A binder for the pyridoxamine 5'-phosphate oxidase Alr4036 family FMN-binding domain-containing protein from Schizophyllaceae faces a mixed surface. The site's helices carry leucines, alanines, a phenylalanine and a histidine, while its loops add charged and polar groups. How do you cover the greasy parts without stranding a charge?

The target: MEAPQWKTSIAHTLSKSPSVANRMLQLSSLDASDPSRPYIRSFFFHSFVSAATYPSHPVLVAPVDMRTPKLAHLLAHPRIRLSWHLPDAGEQYHIAGTVAILPTPQDTLYPHYAFAIRRPEANSGLRALADEEFDWEKLREEVYHSLDARQRKSFASRRLPGSSIPAEEASSLEDSSEVEEHAAQSNMGLVVIDPAEVEVLEMEEWPSTRRTRFWRSRDGSWESELLV

The starting design, an 89-residue minibinder: MSEMEEEIEEVIELAKSLLKKGFSDKEIKEVLKQFLRMILSSRGAKEAKEFKKELVKKLKKSDLSKKDKKKILDIFDEFFEELIKEKEQ

Folding the sequences together gives this model.
Amino acid sequence: MEAPQWKTSIAHTLSKSPSVANRMLQLSSLDASDPSRPYIRSFFFHSFVSAATYPSHPVLVAPVDMRTPKLAHLLAHPRIRLSWHLPDAGEQYHIAGTVAILPTPQDTLYPHYAFAIRRPEANSGLRALADEEFDWEKLREEVYHSLDARQRKSFASRRLPGSSIPAEEASSLEDSSEVEEHAAQSNMGLVVIDPAEVEVLEMEEWPSTRRTRFWRSRDGSWESELLV
Amino acid sequence: MSEMEEEIEEVIELAKSLLKKGFSDKEIKEVLKQFLRMILSSRGAKEAKEFKKELVKKLKKSDLSKKDKKKILDIFDEFFEELIKEKEQ
Repeated sequence: MEAPQWKTSIAHTLSKSPSVANRMLQLSSLDASDPSRPYIRSFFFHSFVSAATYPSHPVLVAPVDMRTPKLAHLLAHPRIRLSWHLPDAGEQYHIAGTVAILPTPQDTLYPHYAFAIRRPEANSGLRALADEEFDWEKLREEVYHSLDARQRKSFASRRLPGSSIPAEEASSLEDSSEVEEHAAQSNMGLVVIDPAEVEVLEMEEWPSTRRTRFWRSRDGSWESELLV
Repeated sequence: MSEMEEEIEEVIELAKSLLKKGFSDKEIKEVLKQFLRMILSSRGAKEAKEFKKELVKKLKKSDLSKKDKKKILDIFDEFFEELIKEKEQ
């Protein structure tokens, strides 16, 4: 089976337009304790991952700081939607799916974060990856080493991204610790997004537009339809 | 160890980890309910009742405090009441 058209289109755009901005995903999730409170989080897209024998069902992979308290949102409510804007191609993607988290193997919550990876559904890309004995820890290490120095330093920082800085410290801002590779690498996990539905809006030539929806059918294949 | 015994141990270890990491009571409840739903979604009411019975037995034998056992037991009772009702409709 071939890779889905929507994935091939995104991969082509990323290869032609390597800007960091094209890799920023905006992911919505629900508050762990109050599903009436949605959240939006940004992830830096790293790569598609698929089994060699099942290229038709890729998953999306991005790094995440395991120290963020918002991981509880994804544990409690793993169904997500994301928005991916690729302006150079005139394309906007909305992807619905589920998320799994892949921390360092020593994390005491590893079995729970990675449940969908450990016990994947039948007829799925995650099942095919499990059958091929895909080395997720090797991928996690590769993702870490693909980060630039600023990104790696953020995982070593004693302060969580988005945490407050006491007013007394704001003027100095010398709070960064020396980078320790082992600690930084251990703080980074992977978000693994398993897509079920993809909608693309193509606005390459004004005023013409095209909207296409892709979804996985019961047999695991992708179907599509043109929308208004 | 049987698949059910492994799953029960994983649920108990999840509860312990959530309590130790300082999640709020609401967060613990929702995370545990989601994990139980993932395990039990494809199973019928009879199997869910057996799972609950063995899970509660394992919780009572755990090294958690009496206060924590009651908190987690209340979550299990609420979840299984809802789940079994859904499966019998």

Every structure and binding outcome here is a computer model's prediction, not a measurement. Replacements are always in the binder, and each trial is made on, and compared with, the current lead.

## Trial 1: positions 23 and 34

Problem: What does F23W+Q34L do to the starting design?

Solution: Predicted affinity is much lower. Loop residue Phe23 originally rests on the target's Ala72, and Gln34, in helix 2, on its Ala76 and Pro78. The variant has no reliable placement, so crowding by tryptophan and loss of the polar amide are both only possibilities.

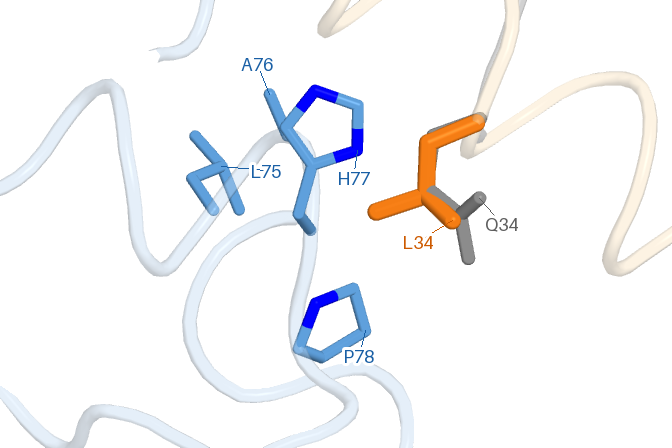
Q34L near target Leu75, Ala76, His77 and Pro78, with the old side chain gray, the new one orange and target residues blue. Throughout, dashed lines are the polar contacts of just the one model drawn; the text follows the consensus of the predictions, so the two can differ.

## Trial 2: positions 17 and 38

Problem: How does S17A+M38R fare?

Solution: It is computed to be unfavorable. In the lead, Ser17 of helix 1 touches the target's Leu109, and Met38 of helix 2 lies against its Phe115. Removing a hydroxyl or bringing charge to that nonpolar patch could hurt, but the variant's pose is too uncertain to tell.

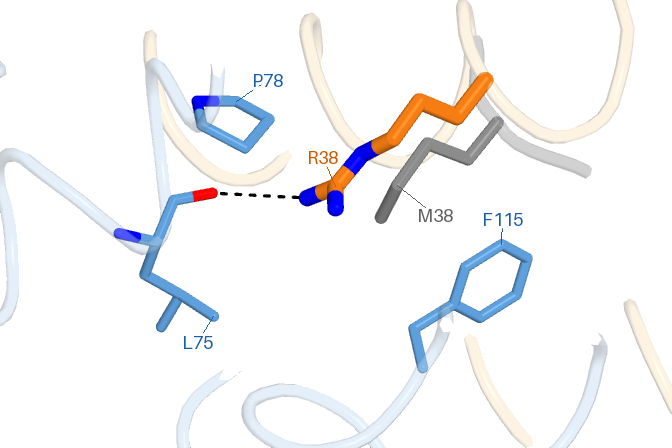
M38R with target Leu75, Pro78 and Phe115.

## Trial 3: positions 10 and 14

Problem: What follows from E10R+L14M in helix 1?

Solution: The modelled interface deteriorates. Glu10 starts out salt-bridged to the target's Arg118 and Arg119, with Leu14 against its His112. No dependable pose emerges. Repulsion between arginines is plausible, though the flexible methionine may contribute.

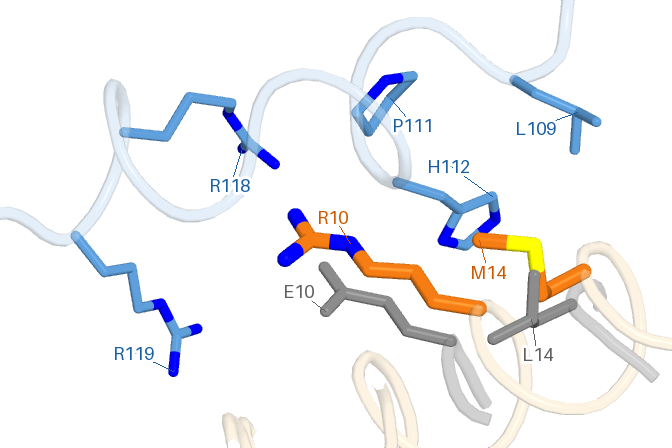
E10R+L14M with target His112, Arg118 and Arg119.

## Trial 4: positions 14 and 27

Problem: What is the effect of L14R+E27D?

Solution: The predicted effect is strongly negative, and the model cannot settle on a complex. Glu27 in helix 2 only grazes the target's Ala32, Ser33 and Ala72. Suspicion therefore leans toward arginine, which puts a charge where Leu14 meets the target's His112.

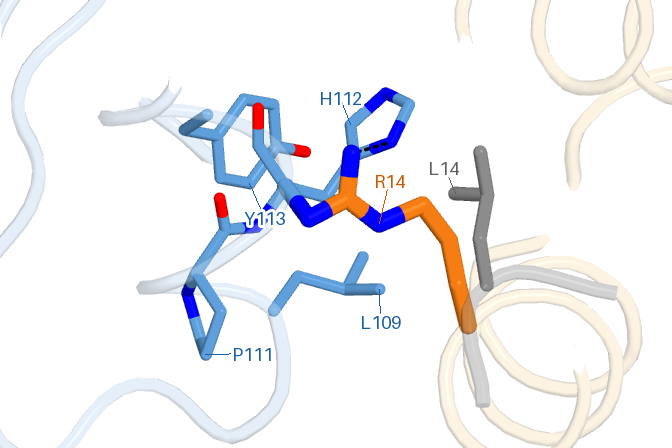
L14R with target Leu109, His112 and Tyr113.

## Trial 5: positions 7 and 34

Problem: What happens with E7D+Q34V?

Solution: By the model, this variant is less likely to bind, and its position is unresolved. Aspartate keeps the charge that pairs Glu7, in helix 1, with the target's Arg119. Valine is the bigger departure from Gln34, placing a branched, nonpolar group by the target's Ala76 and Pro78.

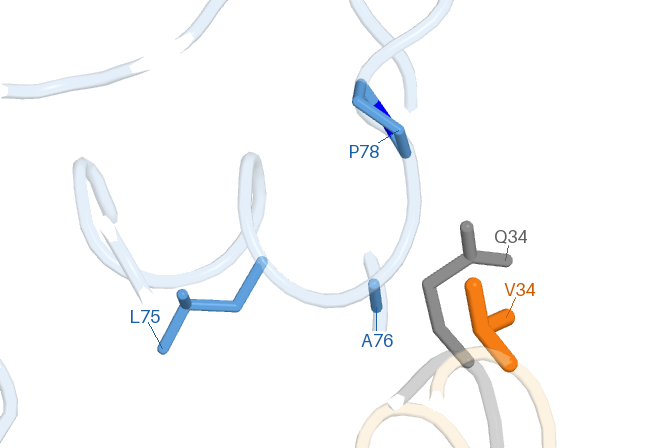
Q34V with target Leu75, Ala76 and Pro78.

## Trial 6: positions 14 and 30

Problem: What does L14Y+E30A bring?

Solution: Predicted affinity is much higher, and this becomes the current lead. Tyr14 sits against the target's His112, as leucine did, and Ala30 in helix 2 keeps glutamate's contact with the target's Ala32. An aromatic ring may suit histidine better, and alanine may relieve crowding, but the credit cannot be divided.

Elsewhere, Ser17 gains a hydrogen bond to the target's His112, Phe23 reaches its Leu75, and Glu27 settles on its Ala72. Glu10 gives up its salt bridge to the target's Arg119, and Phe35 leaves its His112.

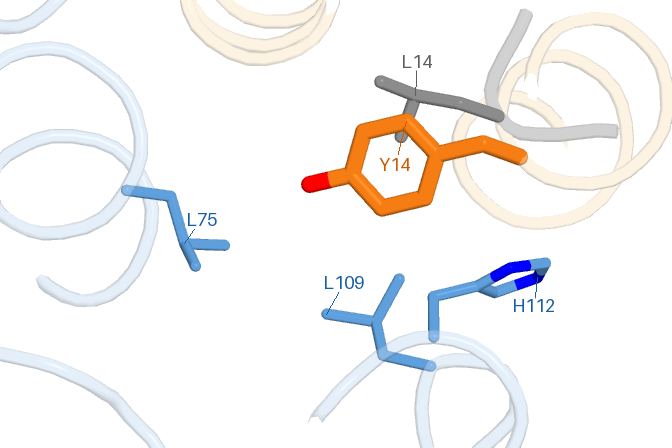
L14Y with target Leu75, Leu109 and His112.

## Trial 7: positions 7 and 30

Problem: How does the lead respond to E7N+A30Y?

Solution: The modelled interface deteriorates sharply, leaving no trustworthy pose. Asparagine lacks the charge for Glu7's salt bridge to the target's Arg119, and tyrosine may be too large where Ala30 meets the target's Ala32.

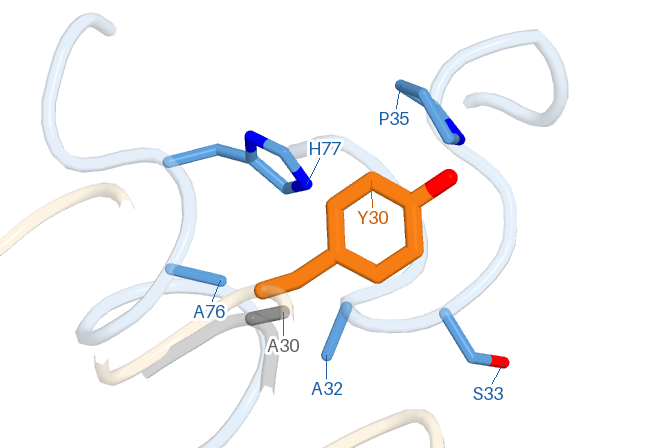
A30Y with target Ala32, Ser33, Ala76 and His77.

## Trial 8: positions 14 and 27

Problem: Where does Y14F+E27A leave the design?

Solution: Predicted affinity is essentially unchanged, and the lead stays. Phe14 keeps tyrosine's contact with the target's His112 and adds its Leu109 and Tyr113. Position 27 trades packing on the target's Ala72 for a backbone hydrogen bond to its Ser33, while Ser17 loses its hydrogen bond to target His112. The ring at 14 seems to matter more than the hydroxyl.

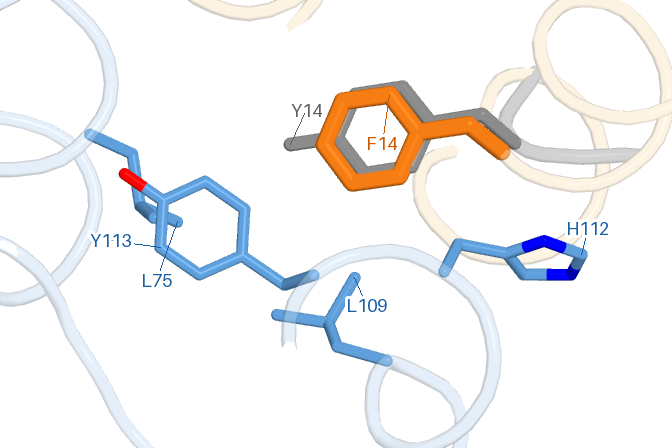
Y14F with target Leu109, His112 and Tyr113.

## Trial 9: positions 7 and 20

Problem: What comes of E7V+K20R in helix 1?

Solution: The predicted effect is neutral, so neither replacement is kept. Val7 loses the salt bridge to the target's Arg119 and finds no lasting contact. Arg20, like lysine, only brushes the target's Thr108, while Glu13 gains a backbone hydrogen bond with its His112. The salt bridge looks dispensable here, which points toward Tyr30 as the trouble in trial 7.

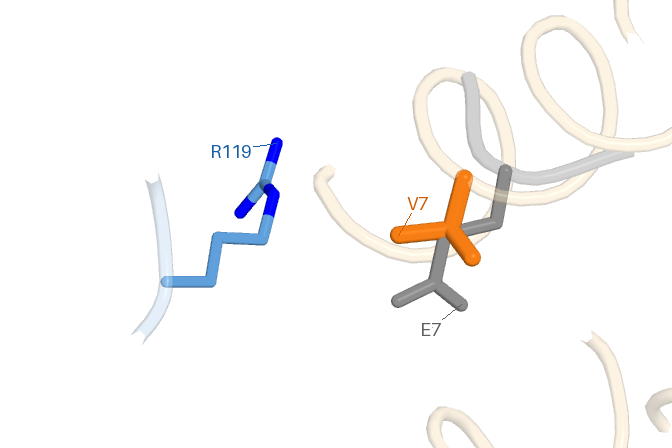
E7V with target Arg119.

## Trial 10: positions 30 and 35

Problem: How does A30F+F35M play out in helix 2?

Solution: It is computed to be highly unfavorable, with no convincing placement. Phenylalanine adds bulk where Ala30 touches the target's Ala32, and methionine removes the ring that Phe35 sets against the target's Phe115. Either could spoil the fit.

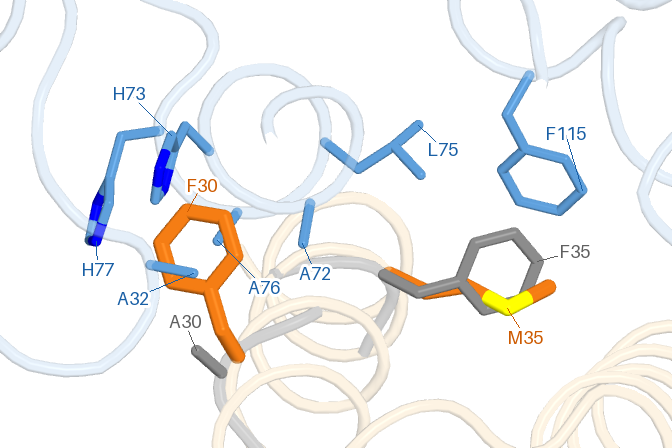
A30F+F35M laid onto the earlier design's pose, with target Ala32, Leu75, Ala76 and Phe115.

## Trial 11: positions 10 and 30

Problem: What does the model make of E10P+A30T?

Solution: It finds the variant far less likely to bind and cannot place it reliably. In the lead, Glu10 lies on the target's Phe115. Proline there removes a backbone hydrogen-bond donor and may distort helix 1. Threonine, branched close to the backbone, may also fit poorly against the target's Ala32.

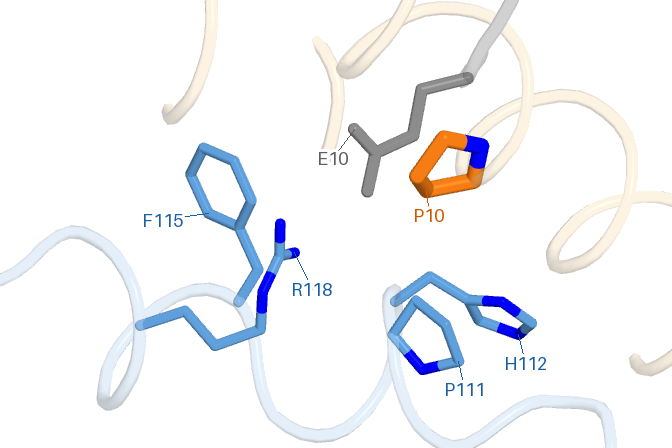
E10P with target His112, Phe115 and Arg118.

## Trial 12: positions 13 and 31

Problem: What changes with E13Q+V31R?

Solution: Predicted affinity is far lower, and the pose becomes uncertain. Glu13 in helix 1 hardly meets the target's His112, whereas Val31 in helix 2 nestles among its Ala72, Leu75 and Ala76. A long, charged arginine in that nonpolar spot is the likelier cause.

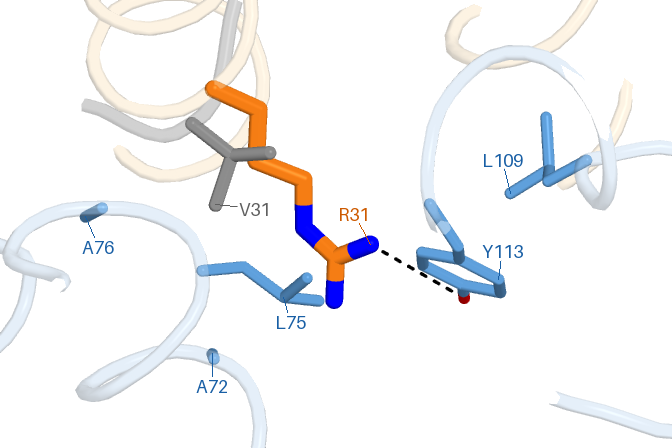
V31R with target Ala72, Leu75 and Ala76.

## Trial 13: positions 10 and 30

Problem: What about E10M+A30F?

Solution: The predicted effect is heavily negative, without a credible complex. Methionine might suit the target's Phe115, where Glu10 rests, but it removes an acid near the target's arginines. Phe30 recurs from trial 10 with a different partner, strengthening the suspicion that bulk fits badly by the target's Ala32.

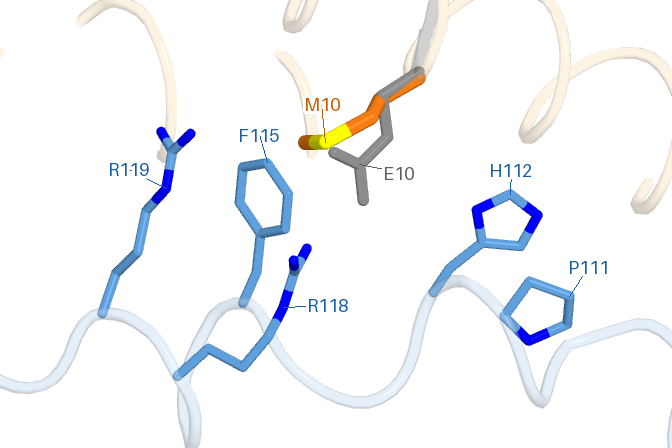
E10M laid onto the earlier design's pose, with target Phe115, Arg118 and Arg119.

## Trial 14: positions 7 and 39

Problem: What results from E7D+I39A?

Solution: The modelled interface improves, and this becomes the current lead. Asp7 retains the salt bridge to the target's Arg119, and Ala39 in helix 2 touches its Phe115, as isoleucine did. The partners are unchanged, so contacts do not explain the gain. Since E7D also appears in trial 5, Q34V looks more suspect there, although the lead differed.

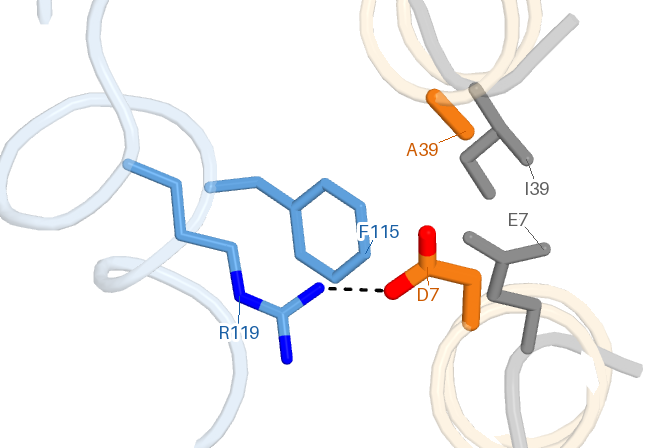
E7D+I39A with target Phe115 and Arg119.

## Trial 15: positions 34 and 41

Problem: How does Q34I+S41Y compare in helix 2?

Solution: Predicted affinity is much lower, and no firm pose is found. Ser41 has no persistent target contact, while Gln34 lies on the target's Ala76 and Pro78. Isoleucine echoes leucine and valine at 34, suggesting that glutamine's polarity or unbranched shape matters, though Tyr41 cannot be cleared.

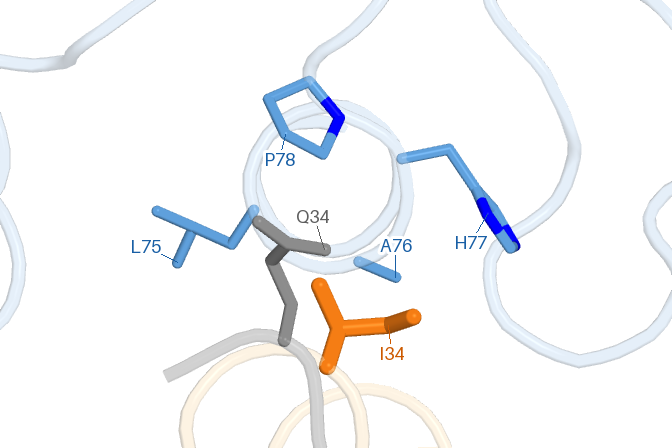
Q34I with target Ala76, His77 and Pro78.

## What the target wants

The best design comes from trial 14 and carries E7D+L14Y+E30A+I39A. Its interface is confidently modelled, and its predicted affinity is far higher than the starting design's.

Its sequence: MSEMEEDIEEVIEYAKSLLKKGFSDKEIKAVLKQFLRMALSSRGAKEAKEFKKELVKKLKKSDLSKKDKKKILDIFDEFFEELIKEKEQ

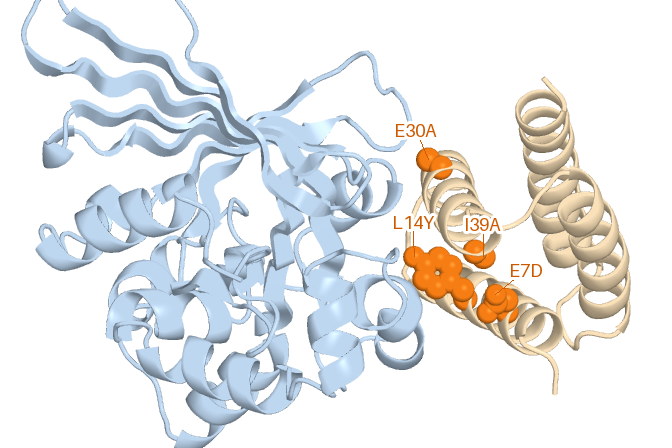
The final complex, with the target pale blue, the binder pale orange and side chains that differ from the start as orange spheres.

Because replacements come in pairs, each preference is an inference. On binder helix 1, the predictions favor an aromatic ring at 14 against the target's His112, with Glu10 and Ser17 hydrogen-bonding to that histidine. Lys21 and Asp7 form salt bridges with the target's Asp107 and Arg119, respectively, though the acid at 7 appears optional.

In the binder's loop and helix 2, they favor nonpolar Phe23 and Val31 on the target's Ala72 and Leu75, a small residue at 30 against its Ala32, and glutamine at 34 by its Ala76 and Pro78. Phe35 and a small Ala39 meet the target's Phe115.

The predictions weigh against large or branched side chains at binder position 30, aliphatic replacements at 34, arginine at 14, 31 or 38, and exchanging Glu10 for arginine, proline or methionine.